# Mutating a minibinder against MraZ

The target is the transcriptional regulator MraZ from Clostridia.

Target sequence: MFLGEFIHSTDAKGRVFIPAKFREALGENFVVTRSVDHCLCVYPLSEWEKFTAKLDALPMVQARDVRRFFYSAASDASLDSQGRVLIPQVLRDYAKLEKDTVVIGVNSYIEIWAQSAWEAKKASEDAQSIENLMIALES

Starting binder: SRKEEAKEAAKLVREVIKEYEETGKIDEKKYDKAYIRANEVLGERVAKLIQEIYLILITRALPADASEDEIAKVHIAILELLLSQLEKLAAQ

Co-folded model of the target and the binder:
């Protein structure tokens, strides 16, 4: 169970500290991928298996693009001796990670945000995200 | 004409929705045909917006153990959005 919001930094090599509170539940090996919110998701292996089982069960060709979105960016990862994870450059570029990062617990998984992106996200709501897409369809 | 293509695509979409309303099931091949044709007619901008909505629905609205009925409802919601866009285009 991952709860809370923690401000950390990304170092010059692209390593991000994982809060000590999260490290045991995350485990020795885990998966990092992208999120639709332009942040990164970090899944313990057991939660990654549940997530992929859901995506793989979707039969329509439409779901192929969903699987491609998550799987093509997915990277196996582990913590170093200091509790850091190396984030691949492509994922750092996707989330636009900067020196100041925010690590967030979302119960079953972790999110990694650029601090500026997280502050912008807090200024809006998830329901507003869908509402904005619906408005764009009407224009 | 694009207006007539929109009417044709709308017929494909309506058929899938109607079968779902009558049977509670979605024929996957008919769904895929209607979905692909609708996006071809509506164009890349609309297709991208619809796919973003789909990603949000699949990742946030569906639980990991979603039933077949819950999954079907998400897909019907996507078809209703496509149908609305096709009907708008056909009425121009």
């Amino acid at each position: 169970m991952f709860l809370g919001e923690f401000i950390h930094s990304t170092d010059a090599k692209g390593r991000v500290f994982i809060p000590a509170k999260f490290r045991e539940a995350l485990g020795e090996n885990f998966v990092v991928t992208r999120s639709v919110d332009h942040c990164l998701c970090v899944y313990p292996l057991s939660e990654w298996e549940k997530f992929t089982a859901k995506l793989d069960a979707l039969p329509m060709v439409q779901a192929r693009d969903v699987r491609r979105f998550f799987y093509s960016a997915a990277s196996d990862a582990s913590l170093d001796s200091q509790g850091r994870v190396l984030i691949p450059q492509v994922l750092r570029d996707y989330a636009k990670l900067e020196k100041d990062t925010v690590v967030i617990g979302v119960n079953s998984y972790i999110e990694i945000w650029a601090q500026s992106a997280w502050e912008a996200k807090k200024a809006s709501e998830d329901a507003q995200s869908i509402e904005n897409l619906m408005i764009a369809l009407e224009s | 004409s694009r207006k007539e293509e929109a009417k044709e695509a709308a017929k494909l979409v309506r058929e899938v929705i109607k079968e779902y309303e009558e049977t509670g099931k979605i024929d996957e091949k008919k769904y895929d045909k209607a979905y692909i044709r609708a996006n071809e007619v509506l164009g890349e901008r609309v297709a991208k917006l619809i796919q973003e909505i789909y990603l949000i629905l699949i990742t946030r609205a569906l639980p990991a153990d979603a039933s077949e009925d819950e999954i079907a409802k998400v897909h019907i919601a996507i078809l209703e959005l496509l149908l609305s866009q096709l009907e708008k285009l056909a009425a121009q």

Nothing here is measured in a lab: every structure and every outcome is computed.

## Asp32 to Asn, Thr59 to Glu

How does this mutant compare with the starting binder?

Prediction: It is far more likely to bind, by the model, and becomes the parent. In helix 3, Thr59 meets only the target's Phe70. Glu keeps that contact and hydrogen-bonds to the target's Ser35 and Val36 backbone, plausibly thanks to its longer reach. In helix 2, Asn32 preserves Asp's hydrogen bond to the target's Val61 backbone. Either mutation could contribute.

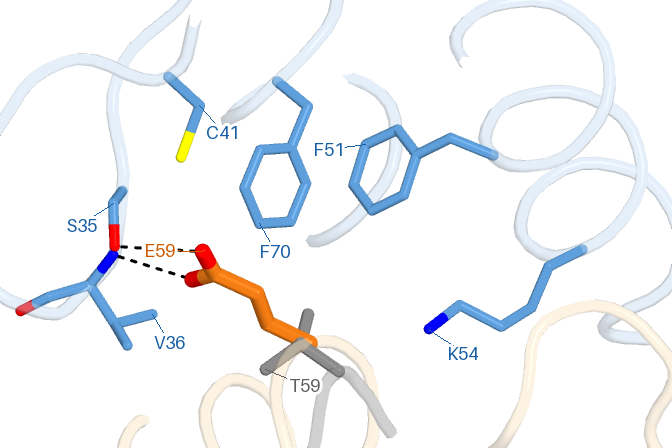
Thr59 to Glu near the target's Ser35, Val36 and Phe70, with the old side chain gray, the new one orange and target residues blue. These views use one predicted model apiece and draw its polar contacts as dashes; only those that persist from model to model count as bonds in the text.

## Ile26 to Leu, Tyr54 to Ile

What follows from these loop and helix 3 mutations?

Prediction: The calculation strongly disfavors them, so the parent stays. Leu26 loses Ile's contact with the target's Met60. Ile54 only grazes the target's Gln62 and Val66, probably lacking the reach of the Tyr ring that rests against them.

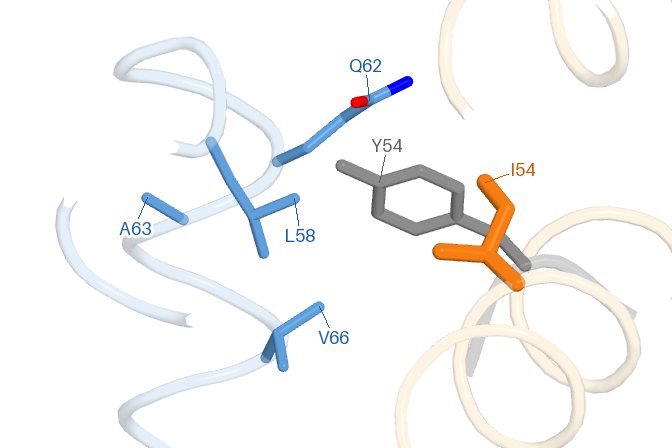
Tyr54 to Ile beside the target's Gln62 and Val66.

## Tyr35 to Met, Gln85 to Leu

How do these mutations in helices 2 and 4 fare?

Prediction: By the model, binding is less likely, and both are dropped. Tyr35 covers the target's Val61 and Gln62, whereas flexible Met merely brushes Gln62. Leu85, although more hydrophobic, loses Gln's contact with the target's Leu137.

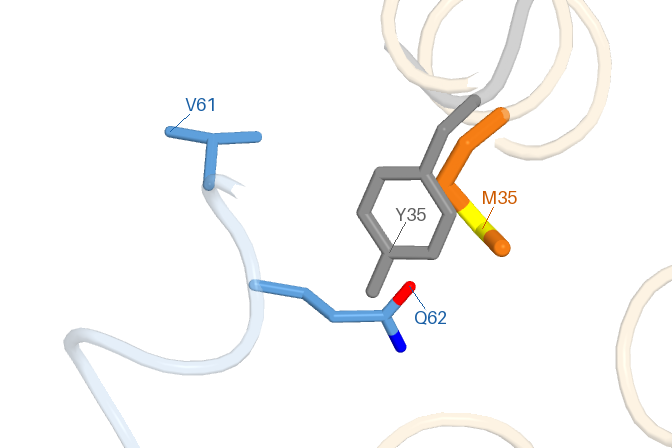
Tyr35 to Met beside the target's Val61 and Gln62.

## Tyr31 to Phe, Ile53 to Arg

What happens when one hydroxyl goes and a charge arrives?

Prediction: This mutant is heavily disfavored by the calculation and set aside. Phe31, in helix 2, still meets the target's Met60 but cannot make Tyr's hydrogen bond to Gln62. In helix 3, Arg53 nearly abandons Ile's contact with the target's Leu133, a nonpolar partner that probably suits a charge poorly.

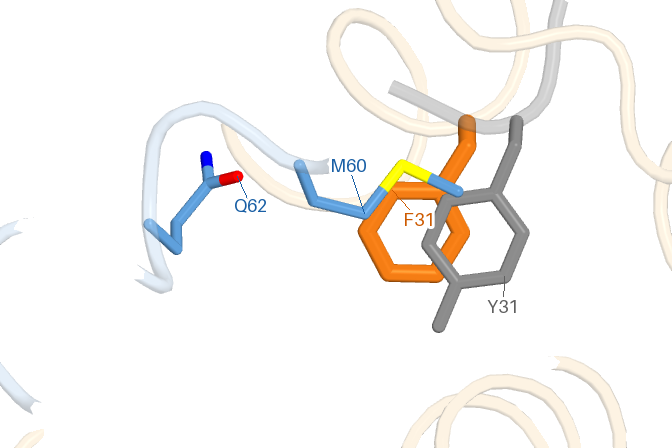
Tyr31 to Phe beside the target's Met60 and Gln62.

## Leu62 to Ala, Ile78 to Ala

What does shortening two side chains do?

Prediction: The model finds binding less likely, and the parent stands. Ala62 keeps Leu's contacts with the target's Lys54 and adds Phe51, while position 78 only skims the target's Gln62 either way. These local contacts do not explain the decline, though the binder's Ile26 and Glu28 do leave the target's Met60.

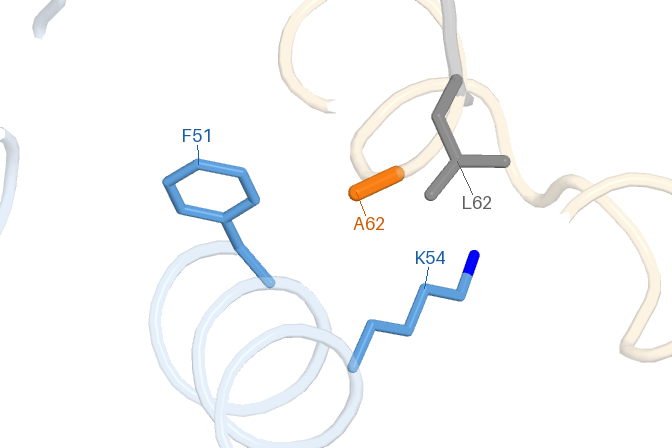
Leu62 to Ala near the target's Phe51 and Lys54, with the old binder overlaid on the new pose.

## Leu49 to Met, Ile78 to His

What comes of these mutations in helices 3 and 4?

Prediction: The calculation rates mutant and parent about alike, so the parent remains. Met49 gives up Leu's contacts with the target's Ala136 and Leu137. Polar His78 hydrogen-bonds to the target's Gln62, which Ile hardly reaches. Gain and loss may cancel.

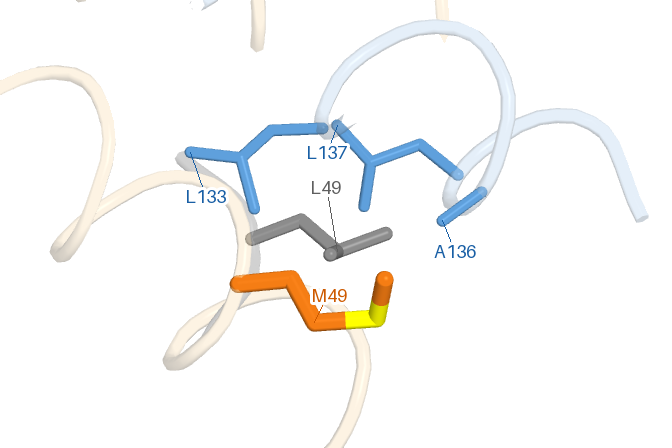
Leu49 to Met near the target's Leu133, Ala136 and Leu137.

## Glu59 to Phe

How does an aromatic ring fare here?

Prediction: It makes binding far less likely, by the model, and Glu stays. Phe lies against the target's Val36, Phe51 and Phe70 but forfeits both of Glu's hydrogen bonds. The binder's Arg60 also loses its bonds to the target's Ser35 and Tyr109. Nonpolar contact apparently cannot replace this polar network.

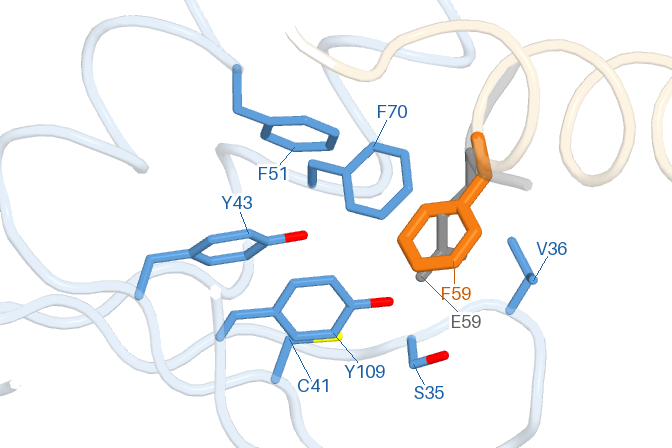
Glu59 to Phe among the target's Ser35, Val36, Phe51 and Phe70.

## Tyr54 to Glu, Ile58 to Met

What is the effect of this helix 3 pair?

Prediction: The calculation strongly disfavors it, and neither mutation is kept. Met58 reproduces Ile's contacts with the target's Lys54, Leu58 and Val66. Glu54 retains the target's Gln62 but loses Val66. Both replacements of Tyr54 weaken that contact, suggesting the ring matters, although neither is tested alone.

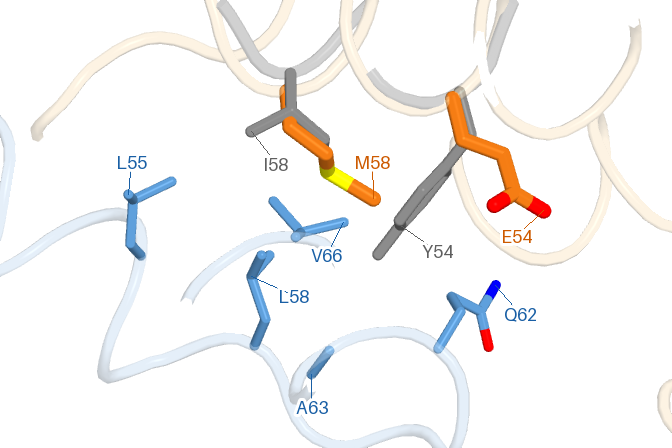
Ile58 to Met and Tyr54 to Glu near the target's Leu58, Gln62 and Val66.

## Leu55 to Glu, Ala64 to Arg

How do two new charges in helix 3 fare?

Prediction: The mutant is much less likely to bind, by the model, and is discarded. Leu55 nestles among the target's Val36, Val66, Phe69 and Phe70, while Glu scarcely reaches the two valines. Arg64 trades Ala's contact with the target's Lys50 for a salt bridge to Glu47, which probably cannot offset the lost hydrophobic packing.

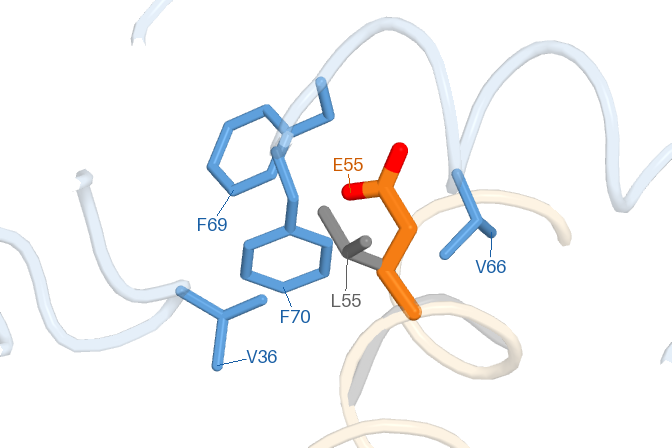
Leu55 to Glu near the target's Val36, Val66, Phe69 and Phe70.

## Leu57 to Trp

What does extra bulk do at this helix 3 position?

Prediction: By the model, the chance of binding is essentially unchanged, and Leu stays. Leu57 has no consistent target partner, whereas the larger Trp reaches the target's Met134, as the binder's Ile53 now does too. Added contact need not bring a gain.

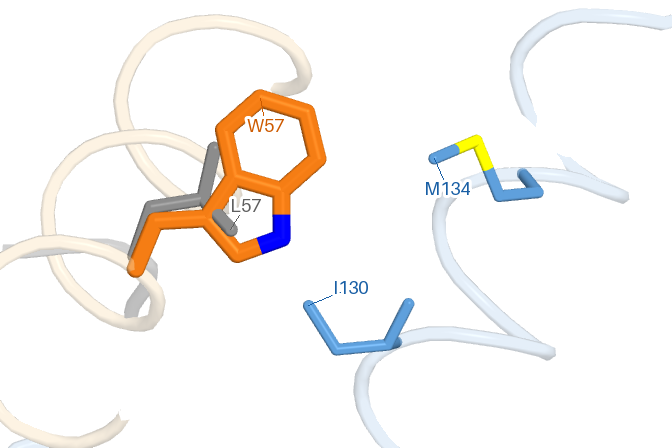
Leu57 to Trp near the target's Ile130 and Met134.

## Pro63 to Arg

How does a long, positive side chain fare late in helix 3?

Prediction: The calculation favors this mutant, which becomes the parent. Pro63 only brushes the target's Lys54. Arg forms salt bridges with the target's Asp37 and Glu111 and hydrogen bonds with Ser35 and Tyr109. Its reach and charge seem to suit this acidic patch, even though the binder's Arg60 loses its bond to Ser35.

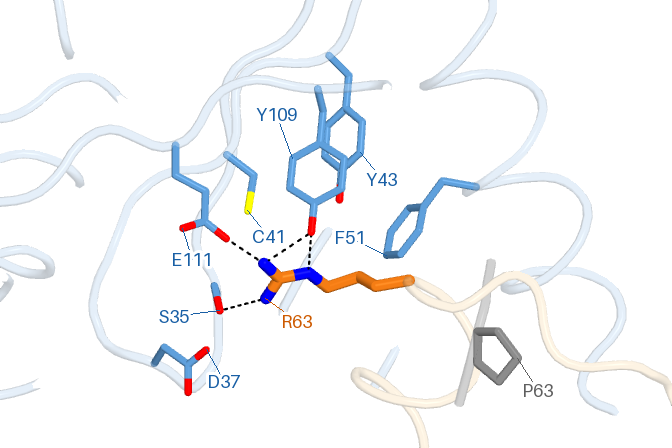
Pro63 to Arg near the target's Ser35, Asp37, Tyr109 and Glu111, with the old binder overlaid on the new pose.

## Asn32 to Lys, Tyr35 to Phe

What do these helix 2 mutations change?

Prediction: Binding becomes less likely, by the model, so the parent is kept. Phe35 preserves Tyr's contacts with the target's Val61 and Gln62. Lys32 still touches Val61 but loses Asn's hydrogen bond to its backbone, a plausible but unisolated cause.

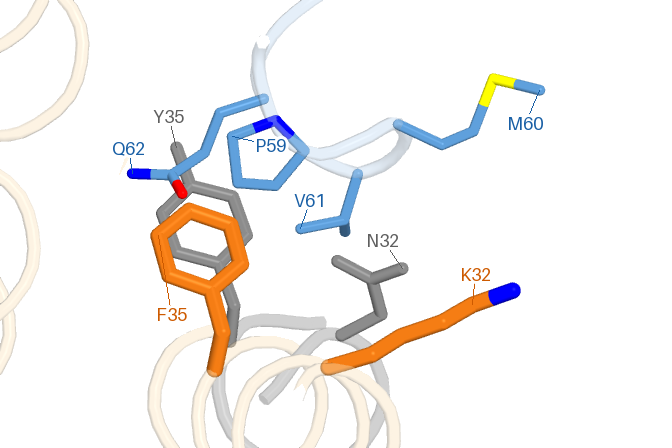
Tyr35 to Phe and Asn32 to Lys near the target's Val61 and Gln62.

## Leu49 to Lys, Leu55 to Ile

Where does this helix 3 pair leave the binder?

Prediction: It is favored by the calculation, and both mutations carry forward. Lys49 keeps Leu's contacts with the target's Ala136 and Leu137, presumably through its hydrocarbon stem. Ile55 holds the target's Val66 and Phe69 and exchanges Val36 for Asp65, to which the binder's Gln51 now hydrogen-bonds. The two mutations' shares cannot be separated.

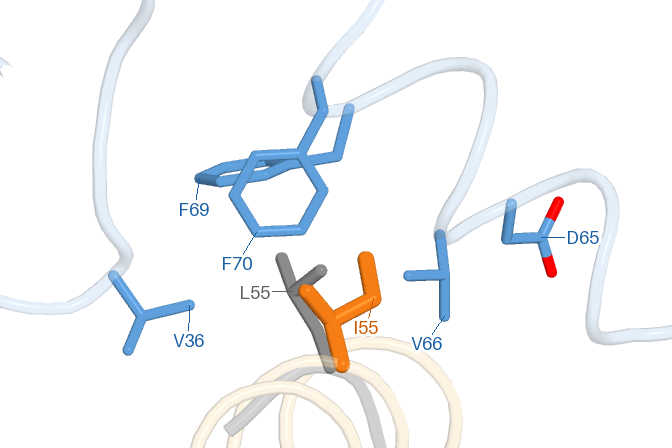
Leu55 to Ile near the target's Val36, Asp65, Val66 and Phe69.

## Asn32 to Pro, Ile53 to Leu

How do a proline and a change of branching fare together?

Prediction: The model rates binding far less likely, and the parent holds. Pro32 loses Asn's contact with the target's Met60 and hydrogen bond to Val61, and may strain helix 2. Leu53 keeps the target's Leu133 but swaps Leu137 for Ile130. Either mutation could be responsible.

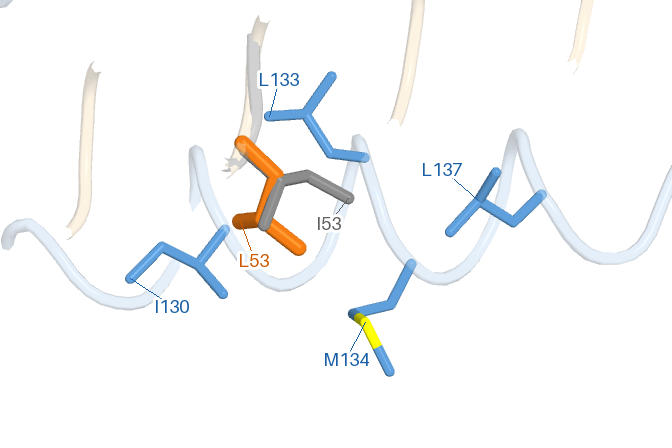
Ile53 to Leu among the target's Ile130, Leu133 and Leu137.

## Lys49 to Ile

Does the charge at this position matter?

Prediction: The calculation shows no clear preference, so Lys stays. Ile keeps the contacts with the target's Ala136 and Leu137 and adds Leu133, while the binder's Ile53 loses Leu137. Position 49 appears tolerant.

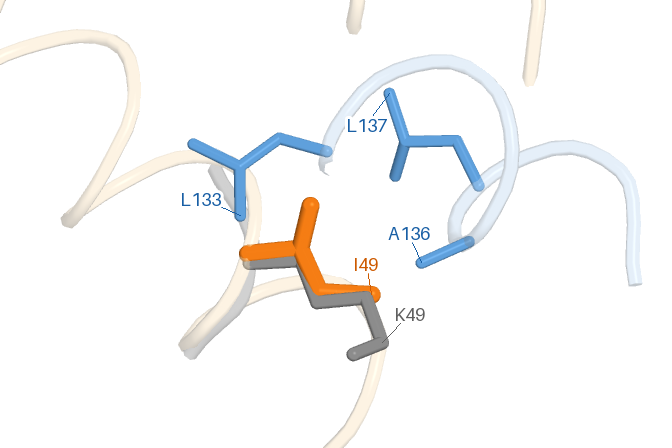
Lys49 to Ile near the target's Leu133, Ala136 and Leu137.

## Tyr35 to Met, Glu59 to Thr

What happens when Met35 accompanies the original Thr59?

Prediction: The calculation strongly disfavors the pair, leaving the parent in place. Met35 again falls short of Tyr's contacts with the target's Val61 and Gln62. Thr59 touches the target's Val36 and Phe70 but, like Phe, lacks Glu's hydrogen bonds. Those bonds seem worth Glu's closeness to the target's like-charged Asp37.

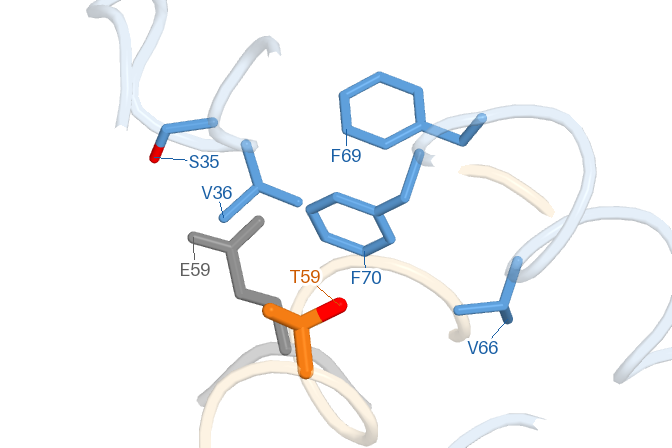
Glu59 to Thr near the target's Ser35, Val36 and Phe70.

## The resulting binder

The best design carries Asp32 to Asn, Leu49 to Lys, Leu55 to Ile, Thr59 to Glu and Pro63 to Arg. By the model, it is far more likely to bind than the starting binder, and its interface is confidently predicted.

Final binder: SRKEEAKEAAKLVREVIKEYEETGKIDEKKYNKAYIRANEVLGERVAKKIQEIYIILIERALRADASEDEIAKVHIAILELLLSQLEKLAAQ

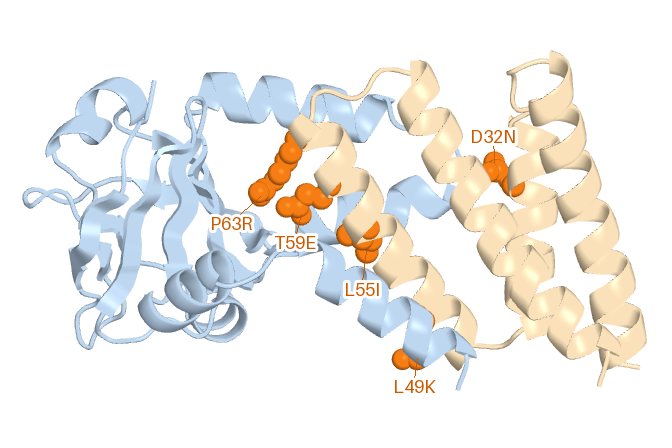
The whole final complex, with the target pale blue, the binder pale orange and side chains that differ from the start as orange spheres.

## What MraZ wants from a binder

The predictions favor polar partners around the target's Ser35 to Asp37 and Tyr109. Single mutations support Glu over Phe at binder position 59 and Arg over Pro at 63, although Arg63 retains only its Tyr109 contacts in the final model.

Paired mutations give less certain guidance. Along the target's Met60 to Val66, they favor the binder's Tyr31 and Tyr54, an aromatic ring at 35 and a short hydrogen-bonding residue such as Asn at 32. Nonpolar side chains suit binder position 55, against the target's Val66 and Phe69, and 53, against Leu133 and Leu137, with Ile at both in the best design. Binder positions 49 and 57 allow some variety.

Disfavored mutants mostly put charges against nonpolar patches, remove tyrosine rings or give up the hydrogen bonds at binder positions 32 and 59.